Changes to a minibinder against an Enterococcus DUF465 protein

The target was a DUF465 domain-containing protein from Enterococcus.

Target sequence: MTTEFEVKMKQLHDKYGNLTLEERKAMRECLRKRYPLTFRRTESLKHDIVRLEAKRTQLELDGKHETDLSEVEKKVLEKKEAFLKLLVEVKKKEERR

Starting minibinder: MSERLERIIEELRRELEELKGNEDAAEAIEELNEFLDDVAEEGGDSEEAIELLEEILRILQAVRGNPSKLIRFLKNIVSILKELYPEIEQ

Here is the predicted structure of the unmutated complex.
């Protein structure tokens, strides 16, 4: 069964493209070496996303407060979009070099 | 490696050991253990890594009594870790 959250998450990945494993590893090294402030931002977003996903899973399992679940899902999507946008911006900068 | 990080990793491995034998969770357990190995090997001095593992442990302990919830959480968290931390993929 595919949830609305899963549909929206797929739409984000479609909108911002898919990086291969090798491209993601190279992007991480590029960020760490050449874009340290963006690197810190993306690392913070990763931690936020994982923490929110853990919370989302706990709320789903508890079966309580559907509004709380919807609020957390919205935050996950927002943080994920911010993360993907930063990667796309760096990729564009690197392609112009 | 700090004592706090060592304790958290040990507790996580203990929780995962209790799930061994569950075929639905076996791949997720292996992948999470590999992530823990990578964190331990890199010297895990990052406060952010410690806080992340503590949150994962907290949820694992909270859903301990419900195997289906626990398996779903494990699969979900591993999927996200693989996407966001490419260093844990082979």
């Amino acid at each position: 069964m595919t949830t609305e959250f899963e549909v929206k998450m797929k739409q984000l990945h479609d909108k911002y493209g898919n990086l291969t494993l090798e491209e993601r590893k190279a992007m991480r090294e590029c960020l760490r070496k050449r874009y340290p402030l963006t690197f810190r931002r993306t690392e913070s977003l990763k931690h936020d996303i994982v923490r929110l996903e853990a919370k989302r899973t706990q709320l789903e399992l508890d079966g309580k407060h559907e509004t709380d679940l919807s609020e957390v899902e919205k935050k996950v999507l927002e943080k994920k979009e911010a993360f993907l946008k930063l990667l796309v911006e760096v990729k564009k900068k690197e392609e112009r070099r | 490696m700090s004592e706090r990080l060592e304790r958290i990793i040990e507790e996580l491995r203990r929780e995962l050991e209790e799930l061994k034998g569950n075929e639905d969770a076996a791949e997720a357990i292996e992948e999470l253990n590999e992530f823990l190995d990578d964190v331990a090997e890199e010297g895990g001095d990052s406060e952010e890594a410690i806080e992340l593992l503590e949150e994962i442990l907290r949820i694992l302990q909270a859903v301990r009594g419900n195997p289906s919830k626990l398996i779903r959480f494990l699969k979900n968290i591993v999927s996200i870790l693989k996407e966001l931390y490419p260093e844990i993929e082979q």

All structures and outcomes here were computed: a structure prediction model decided each result, and nothing was measured in an assay.

1. The first step changed the binder's L to A at position 81 and P to H at position 86, and came out far behind the starting design in the prediction. Binder L81, in helix 4, had rested on target V50, and P86, in the following loop, on target R24 and K25. The variant could not be placed reliably on the target. Shortening the leucine may have removed hydrophobic support, but the two changes could not be judged separately. The starting design remained the running best.

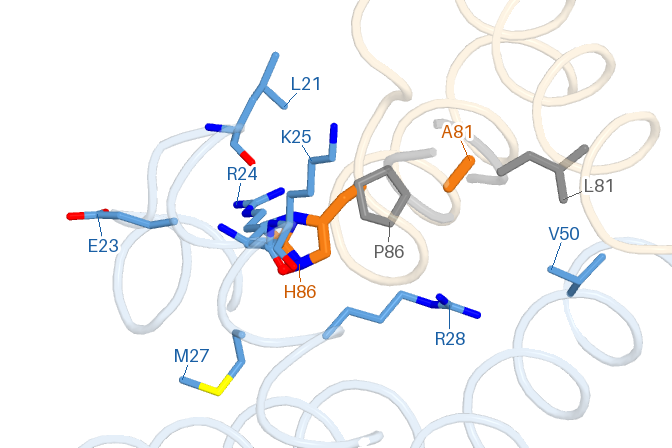
L to A at position 81 and P to H at position 86, with old side chains gray, new ones orange, and target residues, including R24, K25 and V50, blue. Each close-up shows one of several predicted models, with close polar atoms joined by dashes; the discussion ignores those that don't recur across predictions.

2. Changing P to Y at position 86 was expected to reduce affinity. The tyrosine left the proline's site on target R24 and K25 for target Y16, and the binder shifted. Salt bridges formed to target R28 and R51, but binder K69 and L84 lost their hydrogen bonds to target L61 and K46. Why this exchange was unfavorable was not clear from the contacts.

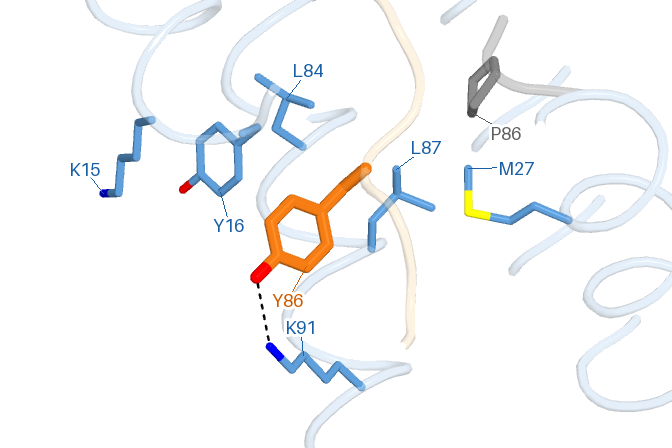
P to Y at position 86 near target Y16, M27 and L87, with the old binder laid onto the new pose.

3. The pair Y to F at position 85 and P to S at position 86 was disfavored by the calculation. In the binder's loop, F85 kept the tyrosine's contact with target K46 and added H47, whereas S86 only grazed target L21, R24 and K25. Looser packing by the small polar serine may have mattered, though so may the missing tyrosine hydroxyl.

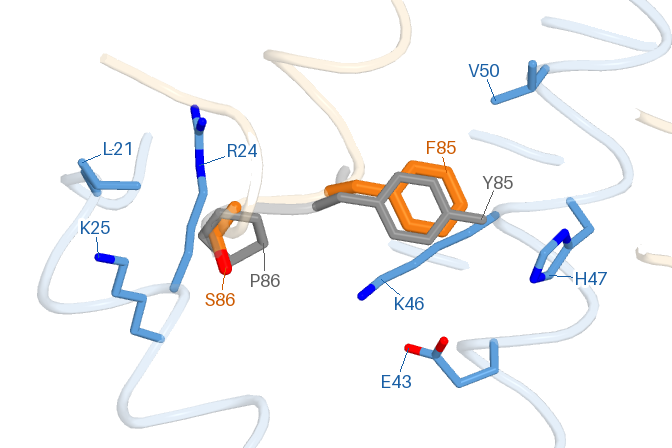
Y to F at position 85 and P to S at position 86, with target R24, K25, K46 and H47.

4. On its own, P to L at position 86 was predicted to be neutral and was not kept. The leucine traded target R24 and K25 for a hydrophobic patch of Y16, L87 and V88. The shifted binder lost the same hydrogen bonds as in step 2, while its E30 and E34 reached target L21 and its E31 paired with target R24. These gains may have offset the losses.

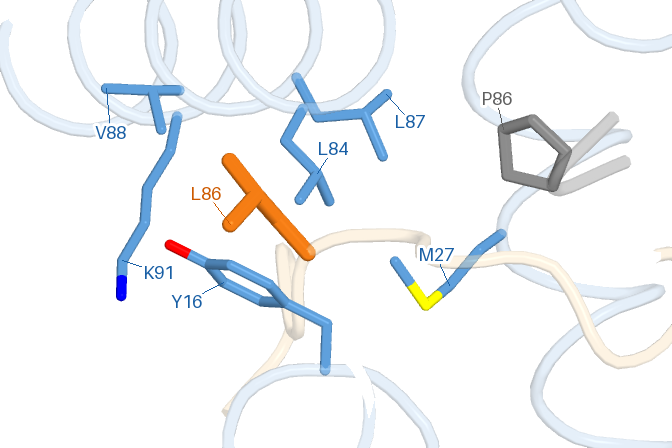
P to L at position 86 beside target Y16, L87 and V88, with the old binder superposed on the new pose.

5. Combining K to F at position 69 with P to D at position 86 left predicted affinity about the same. In helix 4, F69 lay against target E60 and L61 but could not make the lysine's hydrogen bond to the L61 backbone. Binder D86 met target G17 in place of R24 and K25. The pose shifted and picked up the contacts with target L21 and R24 seen in step 4, again perhaps in compensation.

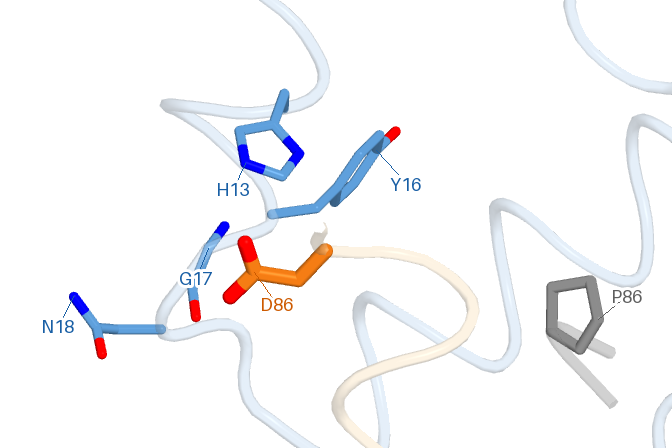
P to D at position 86 near target Y16, G17 and N18, with the old binder laid onto the new pose.

6. The change of E to V at position 89 came out level with the running best in the prediction. This loop glutamate had touched target L21 and formed a salt bridge with R24, while valine found no lasting partner. Those contacts, close to the binder's C terminus, appeared dispensable.

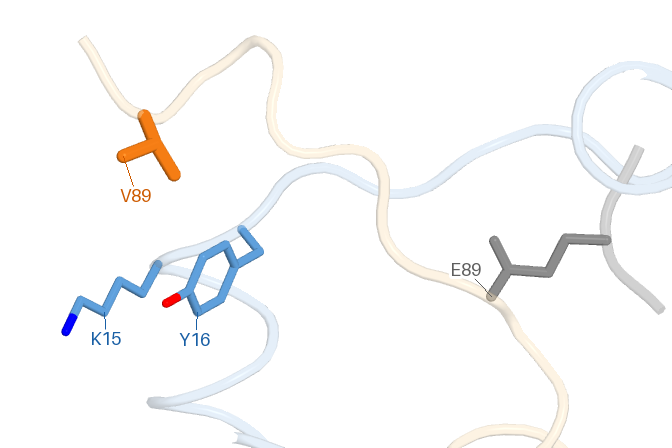
E to V at position 89 with target K15 and Y16, the old binder superposed on the new pose.

7. A charge reversal, E to R at position 83, was predicted to be neutral. This helix 4 residue gave up a hydrogen bond to target H13 and a salt bridge with K80, but kept its backbone hydrogen bond to target R24 and paired with target E53. Binder E42 also gained a salt bridge with target R28. With both an acid and a base within reach, the position seemed able to accept either charge.

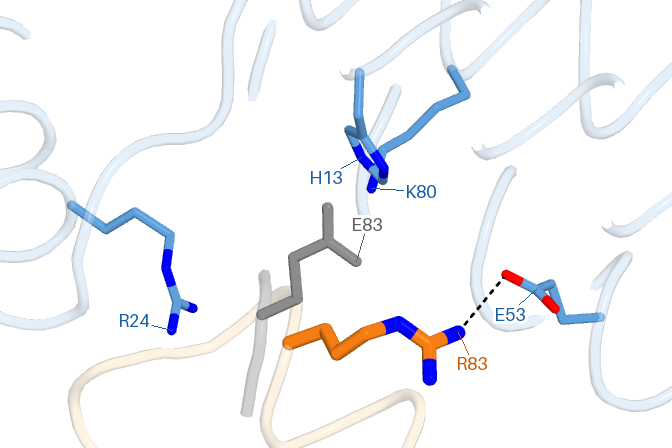
E to R at position 83 among target H13, R24, E53 and K80.

8. With E to Y at position 48 and P to L at position 86, the design was expected to be a weaker binder. In helix 3, Y48 lay against target H47 and R51 and hydrogen-bonded to D48 instead of H47. Binder L86 moved to target Y16 and L87, and in the shifted pose binder K69 lost its hydrogen bond to target L61. Since the leucine alone had been neutral, the tyrosine was the likelier cause, at least in this combination.

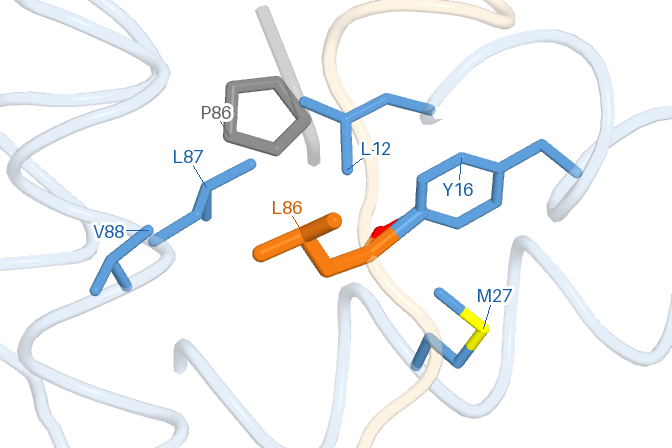
P to L at position 86 near target Y16, L87 and V88, with the old binder laid onto the new pose.

9. Together, K to F at position 69 and E to D at position 83 were neither favored nor disfavored by the calculation. Binder F69 again lost the lysine's hydrogen bond and rested on target E60 and L61. The shorter D83 still reached target H13 and K80, though the backbone hydrogen bond to R24 disappeared. The binder shifted, and its new contacts with target L21 and R24 may have balanced those lost at K46 and H47. The starting design was still the running best.

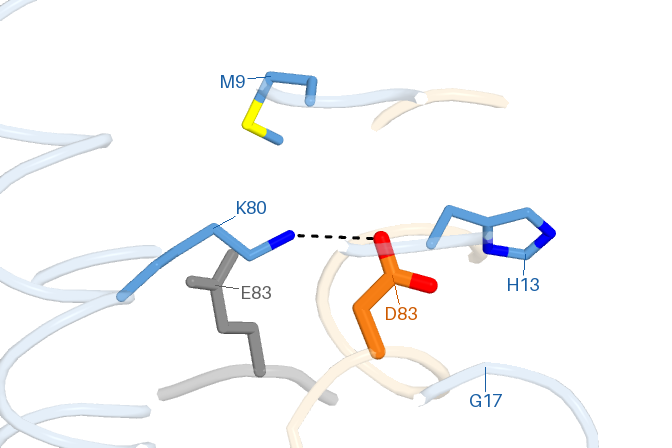
E to D at position 83 near target H13 and K80, with the old binder superposed on the new pose.

10. Changing N to Q at position 22 and E to N at position 42 was expected to enhance affinity greatly, and the variant became the running best. Neither position 22, in a loop, nor position 42, in helix 2, held a consistent contact with the target before or after. Direct contacts therefore did not explain the gain, and neither change could be credited alone.

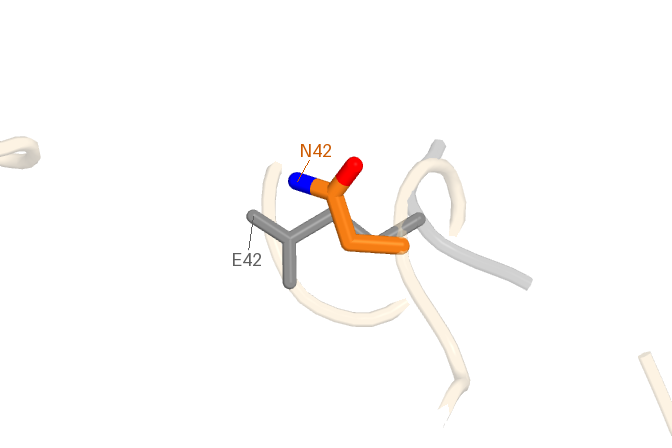
E to N at position 42, with the old binder laid onto the new pose and no target residue close enough to draw.

11. The pair D to Q at position 45 and L to Y at position 84 came out behind the new running best in the prediction. Loop position 45 had no stable target partner in either form. In helix 4, L84 had nestled against target K46, I49 and F83, with a backbone hydrogen bond to K46. The tyrosine instead met target H13 and Y16 in a different pose, suggesting that its larger, more polar ring fitted the leucine's site poorly.

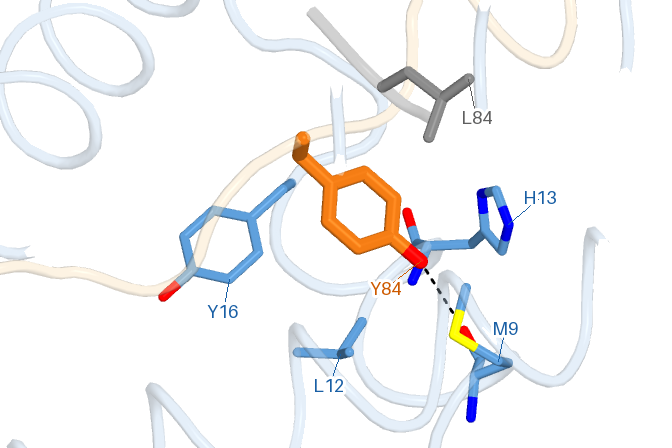
L to Y at position 84 near target H13 and Y16, with the old binder superposed on the new pose.

12. Combining E to A at position 48 with A to K at position 62 was predicted to be beneficial, and both helix 3 changes were carried forward. In the running best, E48 had touched target S44 and H47 and hydrogen-bonded to S44; alanine kept only the packing on S44. Where A62 had merely brushed target Q58, lysine reached a salt bridge with target D62. Binder D38 also paired with target R28, and binder A49 settled on target H47. These gains plausibly outweighed the loss of binder K69's hydrogen bond and the approach of binder E51 to the similarly charged target D48.

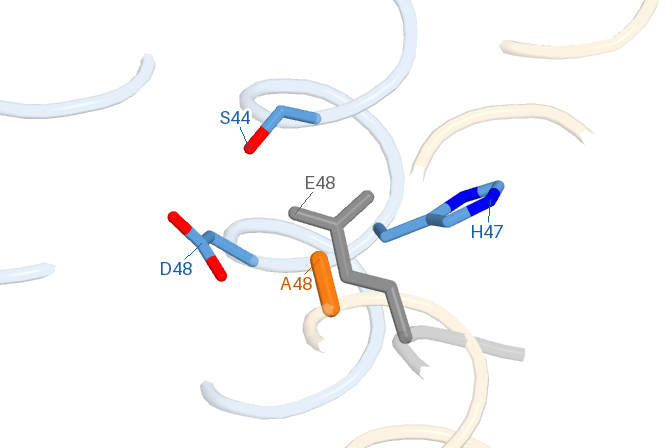
E to A at position 48 beside target S44, H47 and D48.

13. The changes A to I at position 48 and E to D at position 55 were strongly disfavored by the calculation. Locally, both added contacts: I48 touched target H47 as well as S44, and D55 gained a salt bridge while staying against target R51. However, binder D38 lost target R28 and binder A49 lost target H47. The branched isoleucine may have hindered the approach of helix 3, consistent with the tyrosine in step 8, although neither was tested alone.

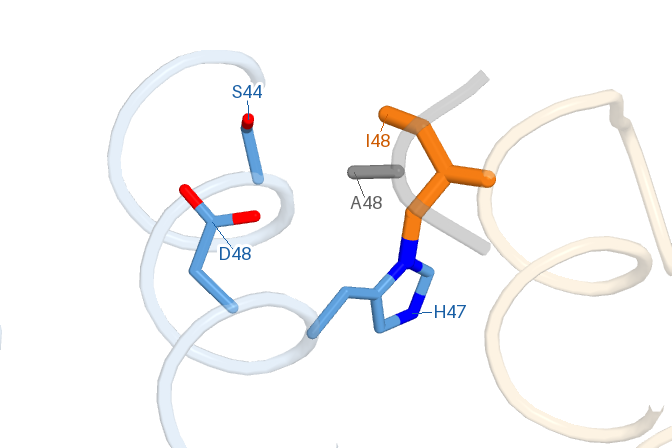
A to I at position 48 beside target S44, H47 and D48.

14. With R to Q at position 72 and L to K at position 81, the design was expected to be a much weaker binder. Both lay in helix 4. Glutamine lost the arginine's contact with target L61, and the lysine left target V50 and only skimmed R24 and K46 in a different pose. Burying a charge against valine is costly, which may explain the rearrangement, though position 72 could also have contributed.

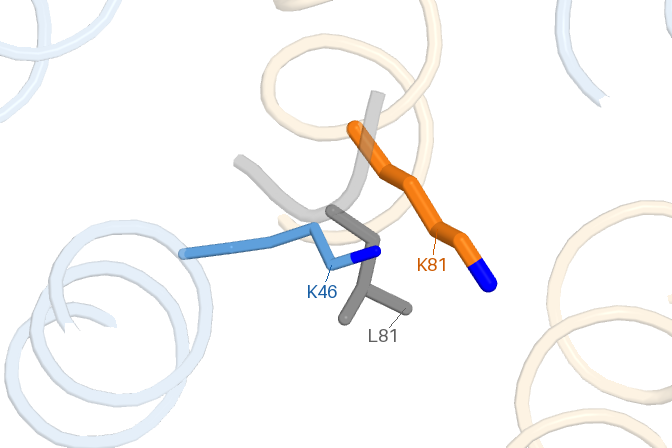
L to K at position 81 near target K46, with the old binder laid onto the new pose.

15. Changing L to Y at position 84 and P to Q at position 86 was predicted to be highly deleterious. Binder L84 had sat on target K46 and I49, and P86 on target L21, R24 and K25. The model found no dependable placement for the variant, so its contacts could not be read. As in step 11, the result hinted that tyrosine was a poor substitute at position 84.

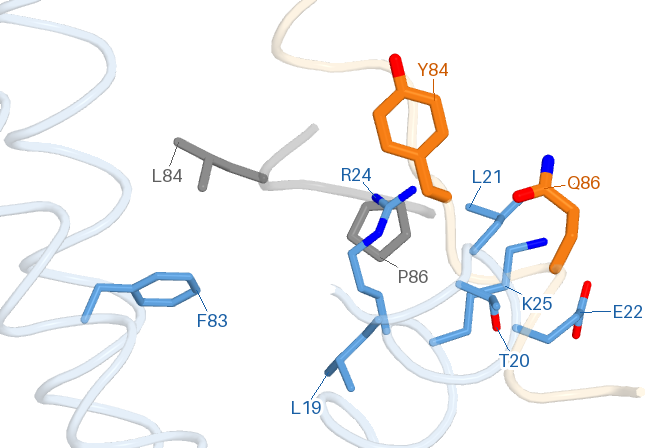
L to Y at position 84 and P to Q at position 86 near target L21, R24, K25 and F83, with the variant laid onto the earlier design's pose.

16. The single change of L to S at position 52 came out ahead in the prediction and gave a new running best. This helix 3 serine kept the leucine's contacts with target H47, V50 and R51 and added a hydrogen bond to H47. Binder F35 also reached H47, and binder E51 moved away from target D48, although binder I77 and I80 lost touch with target V50. A small hydroxyl side chain probably suited the polar histidine better than leucine did.

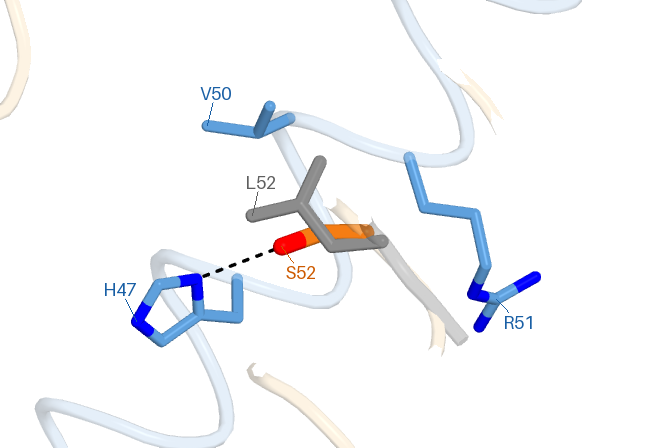
L to S at position 52 with target H47, V50 and R51.

17. Changing E to D at position 83 was expected to leave affinity essentially unchanged, and glutamate was retained. Aspartate preserved both the backbone hydrogen bond to target R24 and the salt bridge with target K80. The flexible lysine could presumably reach an acid of either length.

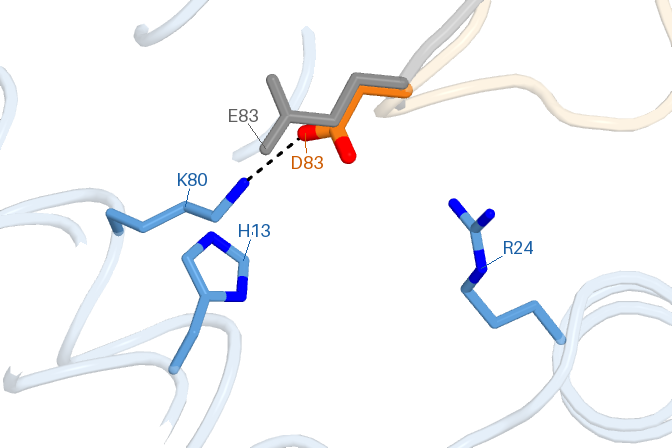
E to D at position 83 with target H13, R24 and K80.

18. The pair E to A at position 51 and R to K at position 64, both in helix 3, was expected to reduce affinity sharply. Binder E51 had formed a salt bridge with target R51, which alanine scarcely reached, while position 64 had no lasting target contact either way. Despite gains at target V50 and K46, binder N42, K69 and R72 lost their respective contacts with target R32, D62 and L61. The missing salt bridge at position 51 was a plausible cause, but it was not isolated.

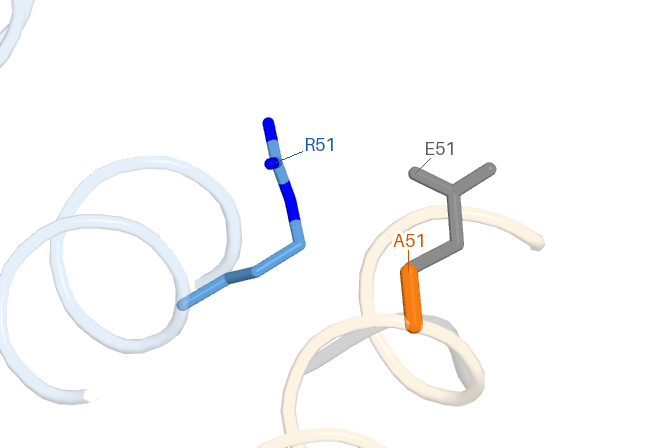
E to A at position 51 facing target R51.

19. The change of D to A at position 45 was predicted to be neutral and was not adopted. The loop aspartate had only brushed target R40, and alanine made no regular contact. Binder E51 again approached target D48, with no evident penalty. Position 45 seemed to contribute little.

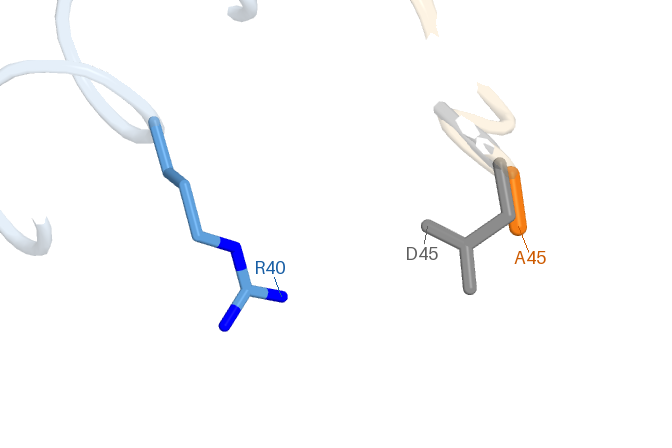
D to A at position 45 near target R40.

The best design overall came out far ahead of the start in the prediction. It carried N to Q at position 22, E to N at position 42, E to A at position 48, L to S at position 52 and A to K at position 62.

Final design: MSERLERIIEELRRELEELKGQEDAAEAIEELNEFLDDVAENGGDSEAAIESLEEILRILQKVRGNPSKLIRFLKNIVSILKELYPEIEQ

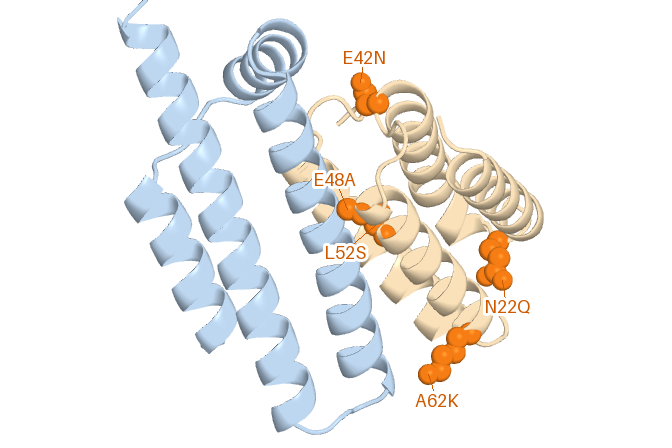
The whole final complex, with the target pale blue, the binder pale orange and side chains that differ from the start as orange spheres.

The predictions favored a binder that laid helices 3 and 4 along the target's helical surface from S44 to D62. In the confidently modelled final interface, hydrophobic side chains held the center: binder I59, F73 and I77 around target A54, binder L81 on target V50, and binder L84 on target K46 and I49. Near target S44 and H47, small side chains were favored, with alanine at position 48 and a hydrogen-bonding serine at 52. Of the retained changes, only the serine was tested alone.

Around this center, the favored design offered complementary polar groups. Binder E51 paired with target R51, binder K62 and K69 with target D62, and binder D38 and E87 with target R28, while binder N42 hydrogen-bonded to target R32. Binder positions 45, 83 and 89 tolerated the single changes tried, and no replacement for P86 came out ahead.

The calculation disfavored variants that replaced the binder's leucines at 81 or 84, put a bulky residue at 48, or removed the acid at 51. Each of those changes came with a second one, so they are likely rather than proven things to avoid. Tyrosine at position 86 was disfavored on its own.